Reshaping a nanobody against a nucleotidyl transferase domain

Our starting design is a nanobody that lays CDR1 and CDR3 against a helix of its target while CDR2 reaches toward charged residues. The target is a polymerase nucleotidyl transferase domain-containing protein from Synechococcales.

Target sequence: MVSLLPGEPSGHQNGSMTSTTASKPIEPRLAGMVAGIRQLIPAADVRLFGSRARGDGRADSDVDLLITVPDAWLAQRDRFGLLADLWGAVAQPDLSVDLVLHSSSEVARRAKEPGSLVYEAMREGVLLDGQA

Starting nanobody: QVQLQESGGGLVQAGGSLRLSCAASGSIDSINLADWDRQAPGKQRELVATINSRGTKDYADSVKGRFTISRDNAKNTVYLQMNSLKPEDTAVYYCNAIIRLGIYDFKSYWGQGTQVTVSS

Backbone model:
Amino acid sequence: MVSLLPGEPSGHQNGSMTSTTASKPIEPRLAGMVAGIRQLIPAADVRLFGSRARGDGRADSDVDLLITVPDAWLAQRDRFGLLADLWGAVAQPDLSVDLVLHSSSEVARRAKEPGSLVYEAMREGVLLDGQA
Amino acid sequence: QVQLQESGGGLVQAGGSLRLSCAASGSIDSINLADWDRQAPGKQRELVATINSRGTKDYADSVKGRFTISRDNAKNTVYLQMNSLKPEDTAVYYCNAIIRLGIYDFKSYWGQGTQVTVSS
Repeated sequence: MVSLLPGEPSGHQNGSMTSTTASKPIEPRLAGMVAGIRQLIPAADVRLFGSRARGDGRADSDVDLLITVPDAWLAQRDRFGLLADLWGAVAQPDLSVDLVLHSSSEVARRAKEPGSLVYEAMREGVLLDGQA
Repeated sequence: QVQLQESGGGLVQAGGSLRLSCAASGSIDSINLADWDRQAPGKQRELVATINSRGTKDYADSVKGRFTISRDNAKNTVYLQMNSLKPEDTAVYYCNAIIRLGIYDFKSYWGQGTQVTVSS
């Protein structure tokens, strides 16, 4: 199935709050994590991978997120400090979250390397584009 | 007050081994991510190895098969075992870490570096 257009895919119904959802609602804690990440990095893509993306995770399984950021935005920042801030933004009292942060070009390159973490995340992962 | 302290550097002949340690002092909950970087004179700093909280490891191509990163969570310490050392491994090695101080409190830290010199 090919998605037609960007912008407002099924947003013909301007007044409908649920008519445009092309993705299913995600678990509330994950939605909160995505929102926190995007407050720090508005252009971030957030992809869930690991056991939860495969469907074999438990409610208390670790959350594995690949955060992809435009090259130009990331180039001017301390990547290590940014990761620390991101961890603070997604932290949950009873849930471990592991973060992987890459630029768009790094993801494109590593996604072609079988066995790399990014390769597996792109194969099994689910893009979390929950409408916040 | 949290600090990272590197140790284990020194002078070694080519083919030899060294083990670097990076100990986090102070009251911490955990080390979420740790890197070893290195910087040789006149060169840019480069990532050597990384390890996350679950023990997942990654390495620069130039050291794969020779270096091993590991961690001991009980001691809040990260290690870099360096085998089959070459003169081109000569550099100052830095430990960097993201440390969880509390449920919502994460901060990044950098060590002061330890010199590794590999002679022919």

Every structure and binding outcome here is a prediction, with no experiment behind it. Numbering is sequential along each chain, without an antibody scheme.

The target helix presents F80, L83, A84 and W87, covered by binder residues including L33, N96, I98 and F106. Binder R54 forms salt bridges with target D62, D64 and D98, and binder D58 pairs with target R110. Each step modifies the parent, the best design so far.

Q: Do N96K, A97L and R100T cost us anything in binding?

A: Yes, predicted binding falls sharply. In the parent, N96 rests on target F80, while A97 and R100 only graze target F80 and Q92, respectively. The variant cannot be placed reliably, so crowding near F80 is only a guess.

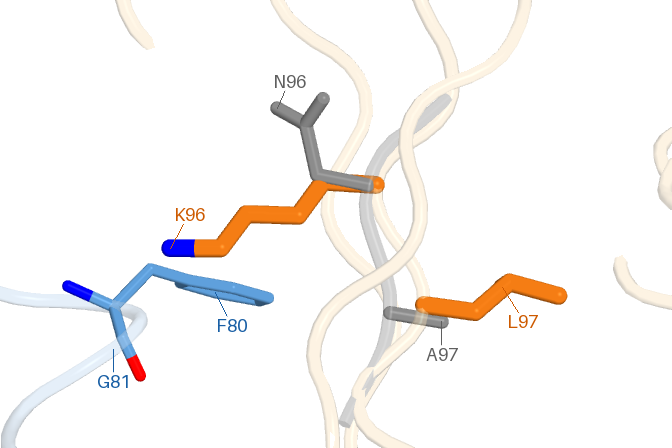
N96K and A97L overlaid on the parent's pose near target F80 and G81, with old side chains gray, new ones orange and target residues blue. Throughout, dashed lines are the polar contacts of just the one model drawn; the discussion ignores those that don't recur across predictions.

Q: Should D58N, N96S and I98L go into affinity maturation?

A: No; they severely undermine predicted binding, and no dependable pose emerges. D58N removes the charge that paired with target R110, while the other two reshape side chains lying against target F80. Any of them could be responsible.

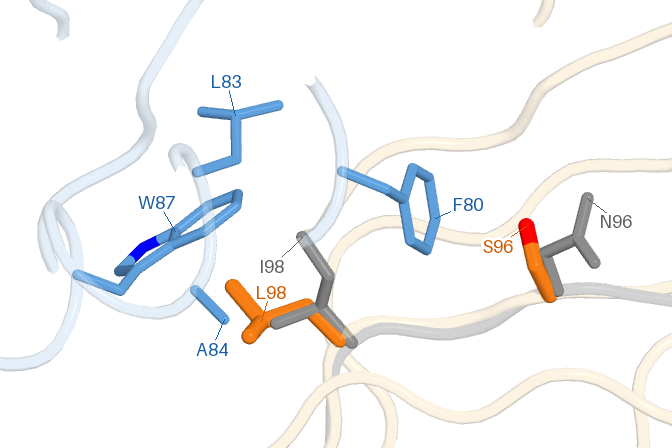
I98L and N96S overlaid on the parent's pose beside target F80, L83, A84 and W87.

Q: What do T56R and S108A do to affinity?

A: They raise it in the model, giving us a new parent. T56 in CDR2 had no stable partner, whereas arginine lies against target L117 and forms a salt bridge with E120. Binder position 108 touches target F80 either way. The new bridge is the likelier explanation, though the substitutions come together.

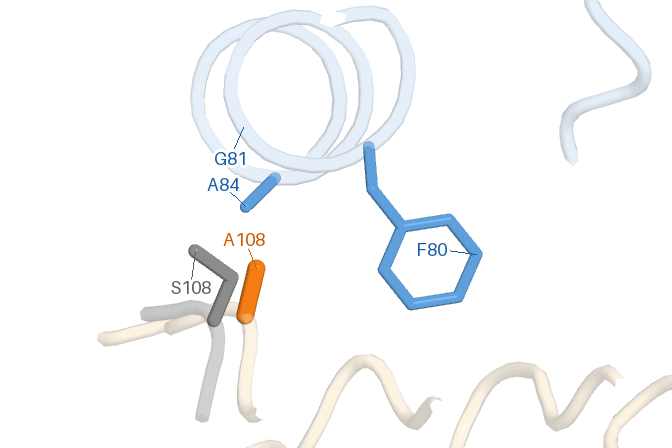
S108A beside target F80, G81 and A84.

Q: Is there a price for N96W and Y104F?

A: Yes, computed binding drops. Both keep their target partners, F80 for position 96 and A91 and P93 for 104, but the binder's framework W110 loses contact with F80. Perhaps the bulky new tryptophan disturbs packing around that ring.

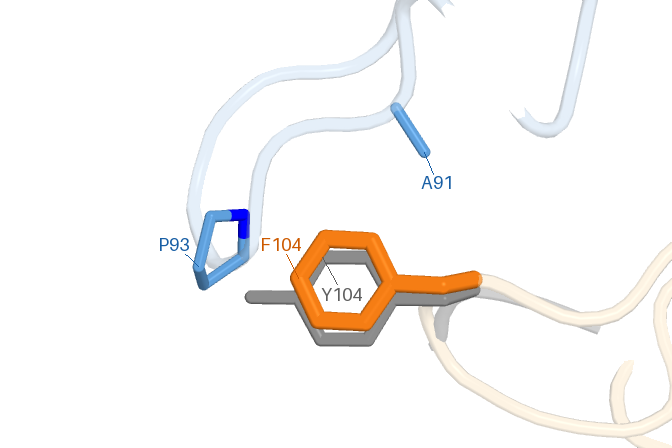
Y104F beside target A91 and P93.

Q: Should we adopt I98V, I103V and Y104R, all in CDR3?

A: Optional; predicted binding is about the same, so the parent stays. The shorter V98 gives up target L83 but keeps F80, A84 and W87, and V103 still touches target P93. R104 trades P93 for a hydrogen bond to the target backbone at A91, and binder F106 picks up target A84. Gains and losses may cancel.

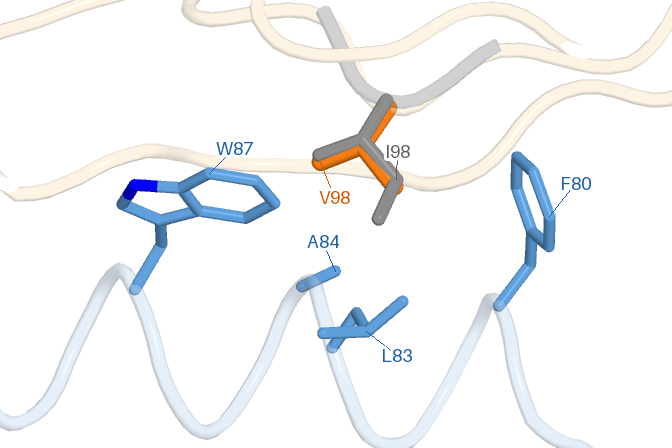
I98V among target F80, L83, A84 and W87.

Q: How does affinity respond to L33I, D58Y and I98F?

A: It is predicted to plunge, with no trustworthy placement. The parent's L33 and I98 both contact target F80 and W87, where altered branching or a large ring may fit poorly. Tyrosine also cannot replace the charge facing target R110.

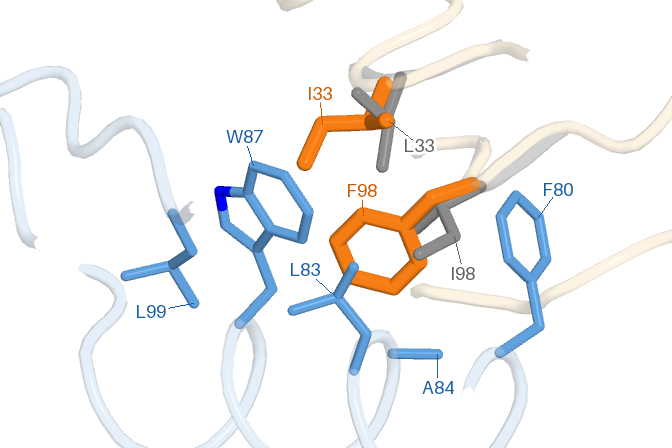
L33I and I98F overlaid on the parent's pose near target F80, L83, A84 and W87.

Q: Do R56K and Y104E cost us binding?

A: Yes, a great deal in the model. Lysine keeps the positive charge but leaves target L117 and E120 for D64, suggesting that charge alone cannot stand in for arginine. E104 merely brushes target A91, where tyrosine covered both A91 and P93.

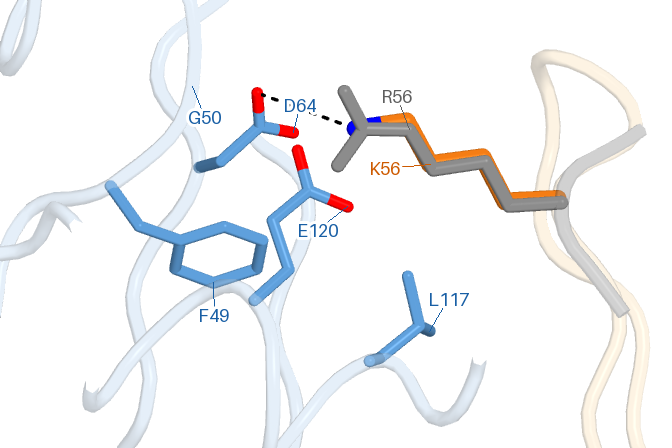
R56K with target D64, L117 and E120.

Q: Do R54H, N96Y and A97L belong in affinity maturation?

A: No; expected binding is far weaker, and the pose is uncertain. Histidine, shorter and mostly neutral, is unlikely to reproduce R54's bridges to the target's aspartates. The other substitutions add bulk near target F80, so the cause stays unresolved.

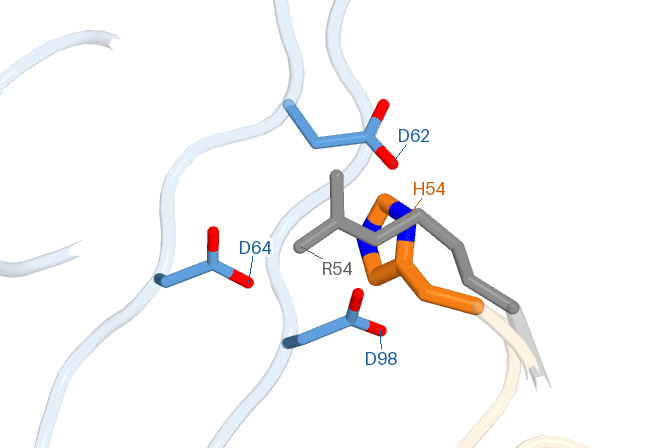
R54H overlaid on the parent's pose near target D62, D64 and D98.

Q: What do R56V and Y104I do to affinity?

A: They lower predicted affinity. Valine still touches target L117 but cannot form the bridge to E120, and isoleucine keeps target A91 while losing P93. Hydrophobic contact alone seems to do only part of arginine's job.

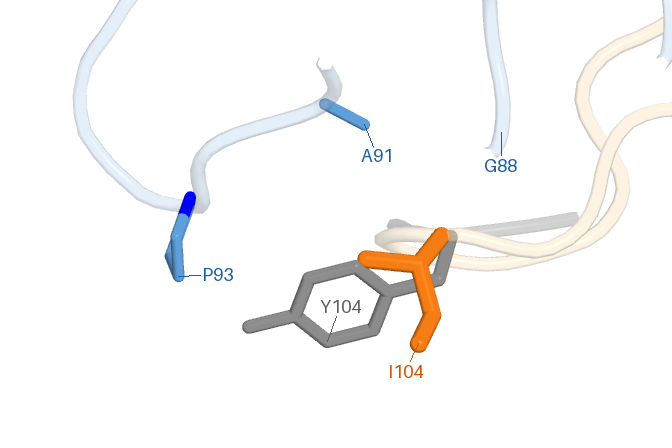
Y104I beside target G88, A91 and P93.

Q: Do we give up any binding with N32M, D58E and I98V?

A: No, modelled binding improves, and this becomes the parent. M32 in CDR1 stays on target W87, plausibly suiting the ring better than polar asparagine. E58 preserves the bridge to target R110. V98 again releases target L83 as binder F106 gains target A84. No single substitution can claim the credit.

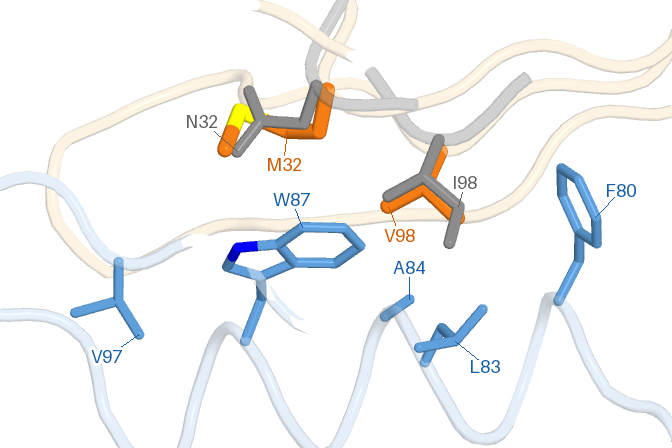
I98V and N32M near target F80, L83, A84 and W87.

Q: Should R56P, Y104W and F106Y be carried forward?

A: No; computed binding suffers badly. Proline retains target L117 but forfeits E120, while W104 keeps tyrosine's partners. Y106 holds target A84 and W87 but loses G88 and A91, perhaps because its hydroxyl suits this nonpolar patch poorly.

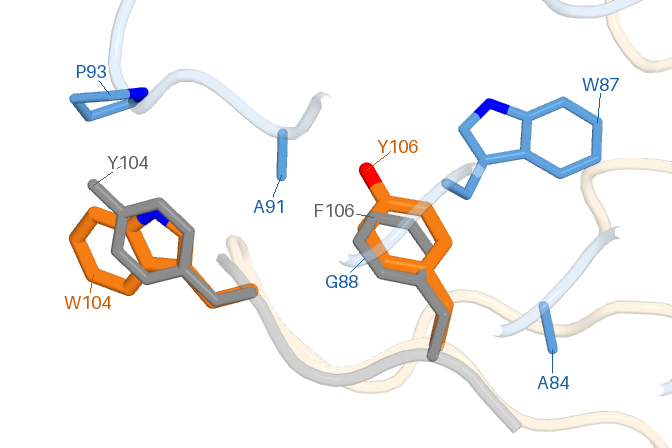
F106Y and Y104W along target A84, W87, G88, A91 and P93.

Q: What happens to affinity with R56N and E58S?

A: The prediction falls steeply, and the binder finds no convincing pose. Short, neutral side chains replace the partners of target E120 and R110, probably removing two CDR2 anchors at once.

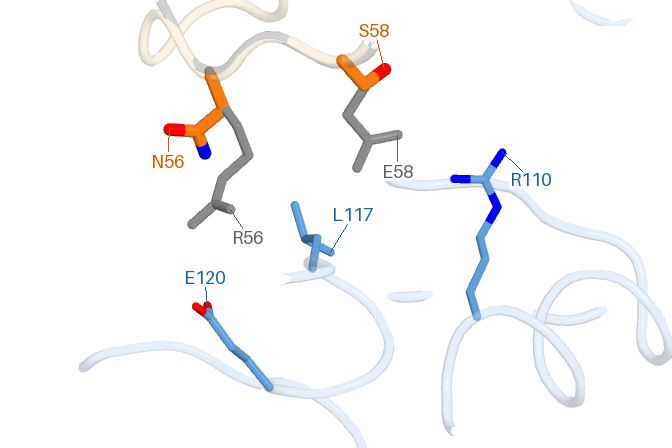
R56N and E58S overlaid on the parent's pose near target R110, L117 and E120.

Q: Do R56P, V98I and Y104K cost us anything?

A: Yes, predicted binding weakens. I98 regains target L83, and K104 exchanges packing on target A91 for a hydrogen bond to its backbone. But P56 holds neither target L117 nor E120, and binder L33 and W110 lose target F80 and D78, respectively. Those losses apparently dominate.

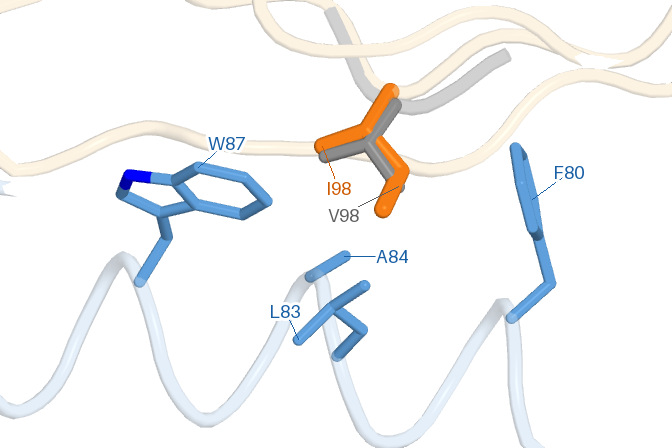
V98I among target F80, L83, A84 and W87.

Q: Should A34V, S53R and I103L go into affinity maturation?

A: Yes; they boost modelled binding, and all three enter the parent. S53 scarcely reached target D98, whereas arginine bridges both D62 and D98. Nearby, binder R56 and E58 gain hydrogen bonds to the target backbone at G115 and L117, respectively, and E58 also meets target S116. Position 34 still has no steady contact, and L103 stays on target P93, which binder Y104 loses. Fuller pairing with the acidic patch is a plausible cause, though it is not isolated.

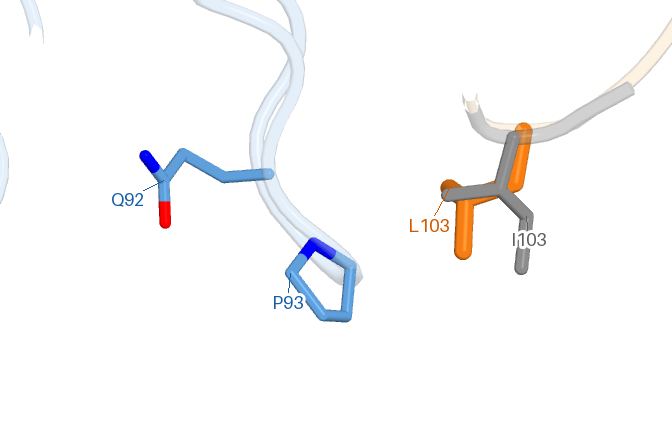
I103L beside target Q92 and P93.

Q: What do M32G, R56T and Y104R do to affinity?

A: They greatly lower it in the model. Glycine has no side chain to cover target W87. Threonine keeps target L117 but loses the E120 bridge and the G115 hydrogen bond. R104 still contacts target A91, so suspicion falls on the other two.

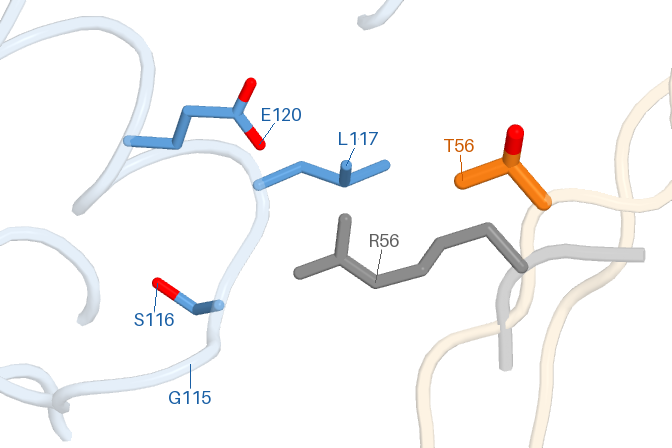
R56T near target G115, S116, L117 and E120.

Q: Do L103G and Y104R cost us binding?

A: No real cost; predicted binding holds, and we keep the parent. Glycine gives up target P93, while arginine stays against A91 and hydrogen-bonds to the target backbone at G88 and A91. Either these changes offset each other or this edge contributes little.

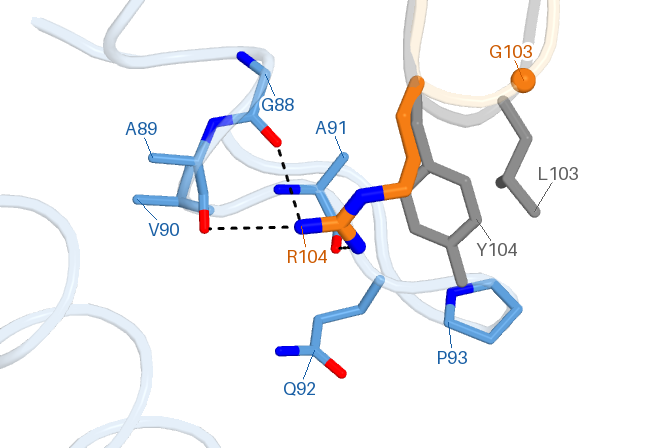
Y104R and L103G beside the target stretch from G88 to P93.

The best design overall carries N32M, A34V, S53R, T56R, D58E, I98V, I103L and S108A. It has a confidently modelled interface and is predicted to bind far better than the start.

Final nanobody: QVQLQESGGGLVQAGGSLRLSCAASGSIDSIMLVDWDRQAPGKQRELVATINRRGRKEYADSVKGRFTISRDNAKNTVYLQMNSLKPEDTAVYYCNAVIRLGLYDFKAYWGQGTQVTVSS

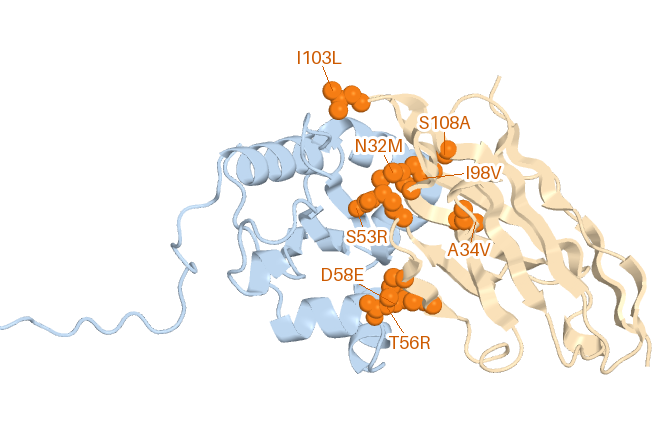
The whole final complex, with the target pale blue, the binder pale orange and side chains that differ from the start as orange spheres.

What does this target want? Because substitutions come in groups, lessons about single positions are inferences. In CDR2, the predictions favor complementary charges: arginines at 53 and 54 for the target's D62, D64 and D98 cluster, arginine at 56 for target L117 and E120, and an acid at 58 for target R110. Over the helix bearing target F80 and W87, they favor hydrophobic cover from binder M32, L33, F106 and valine or isoleucine at 98. Binder positions 103 and 104 look more forgiving, with arginine tolerated at 104.

The predictions argue against replacing R56, even with lysine, removing the charge at 54 or 58, or changing N96 beside target F80. Every variant that does any of these is computed to bind less well than its parent.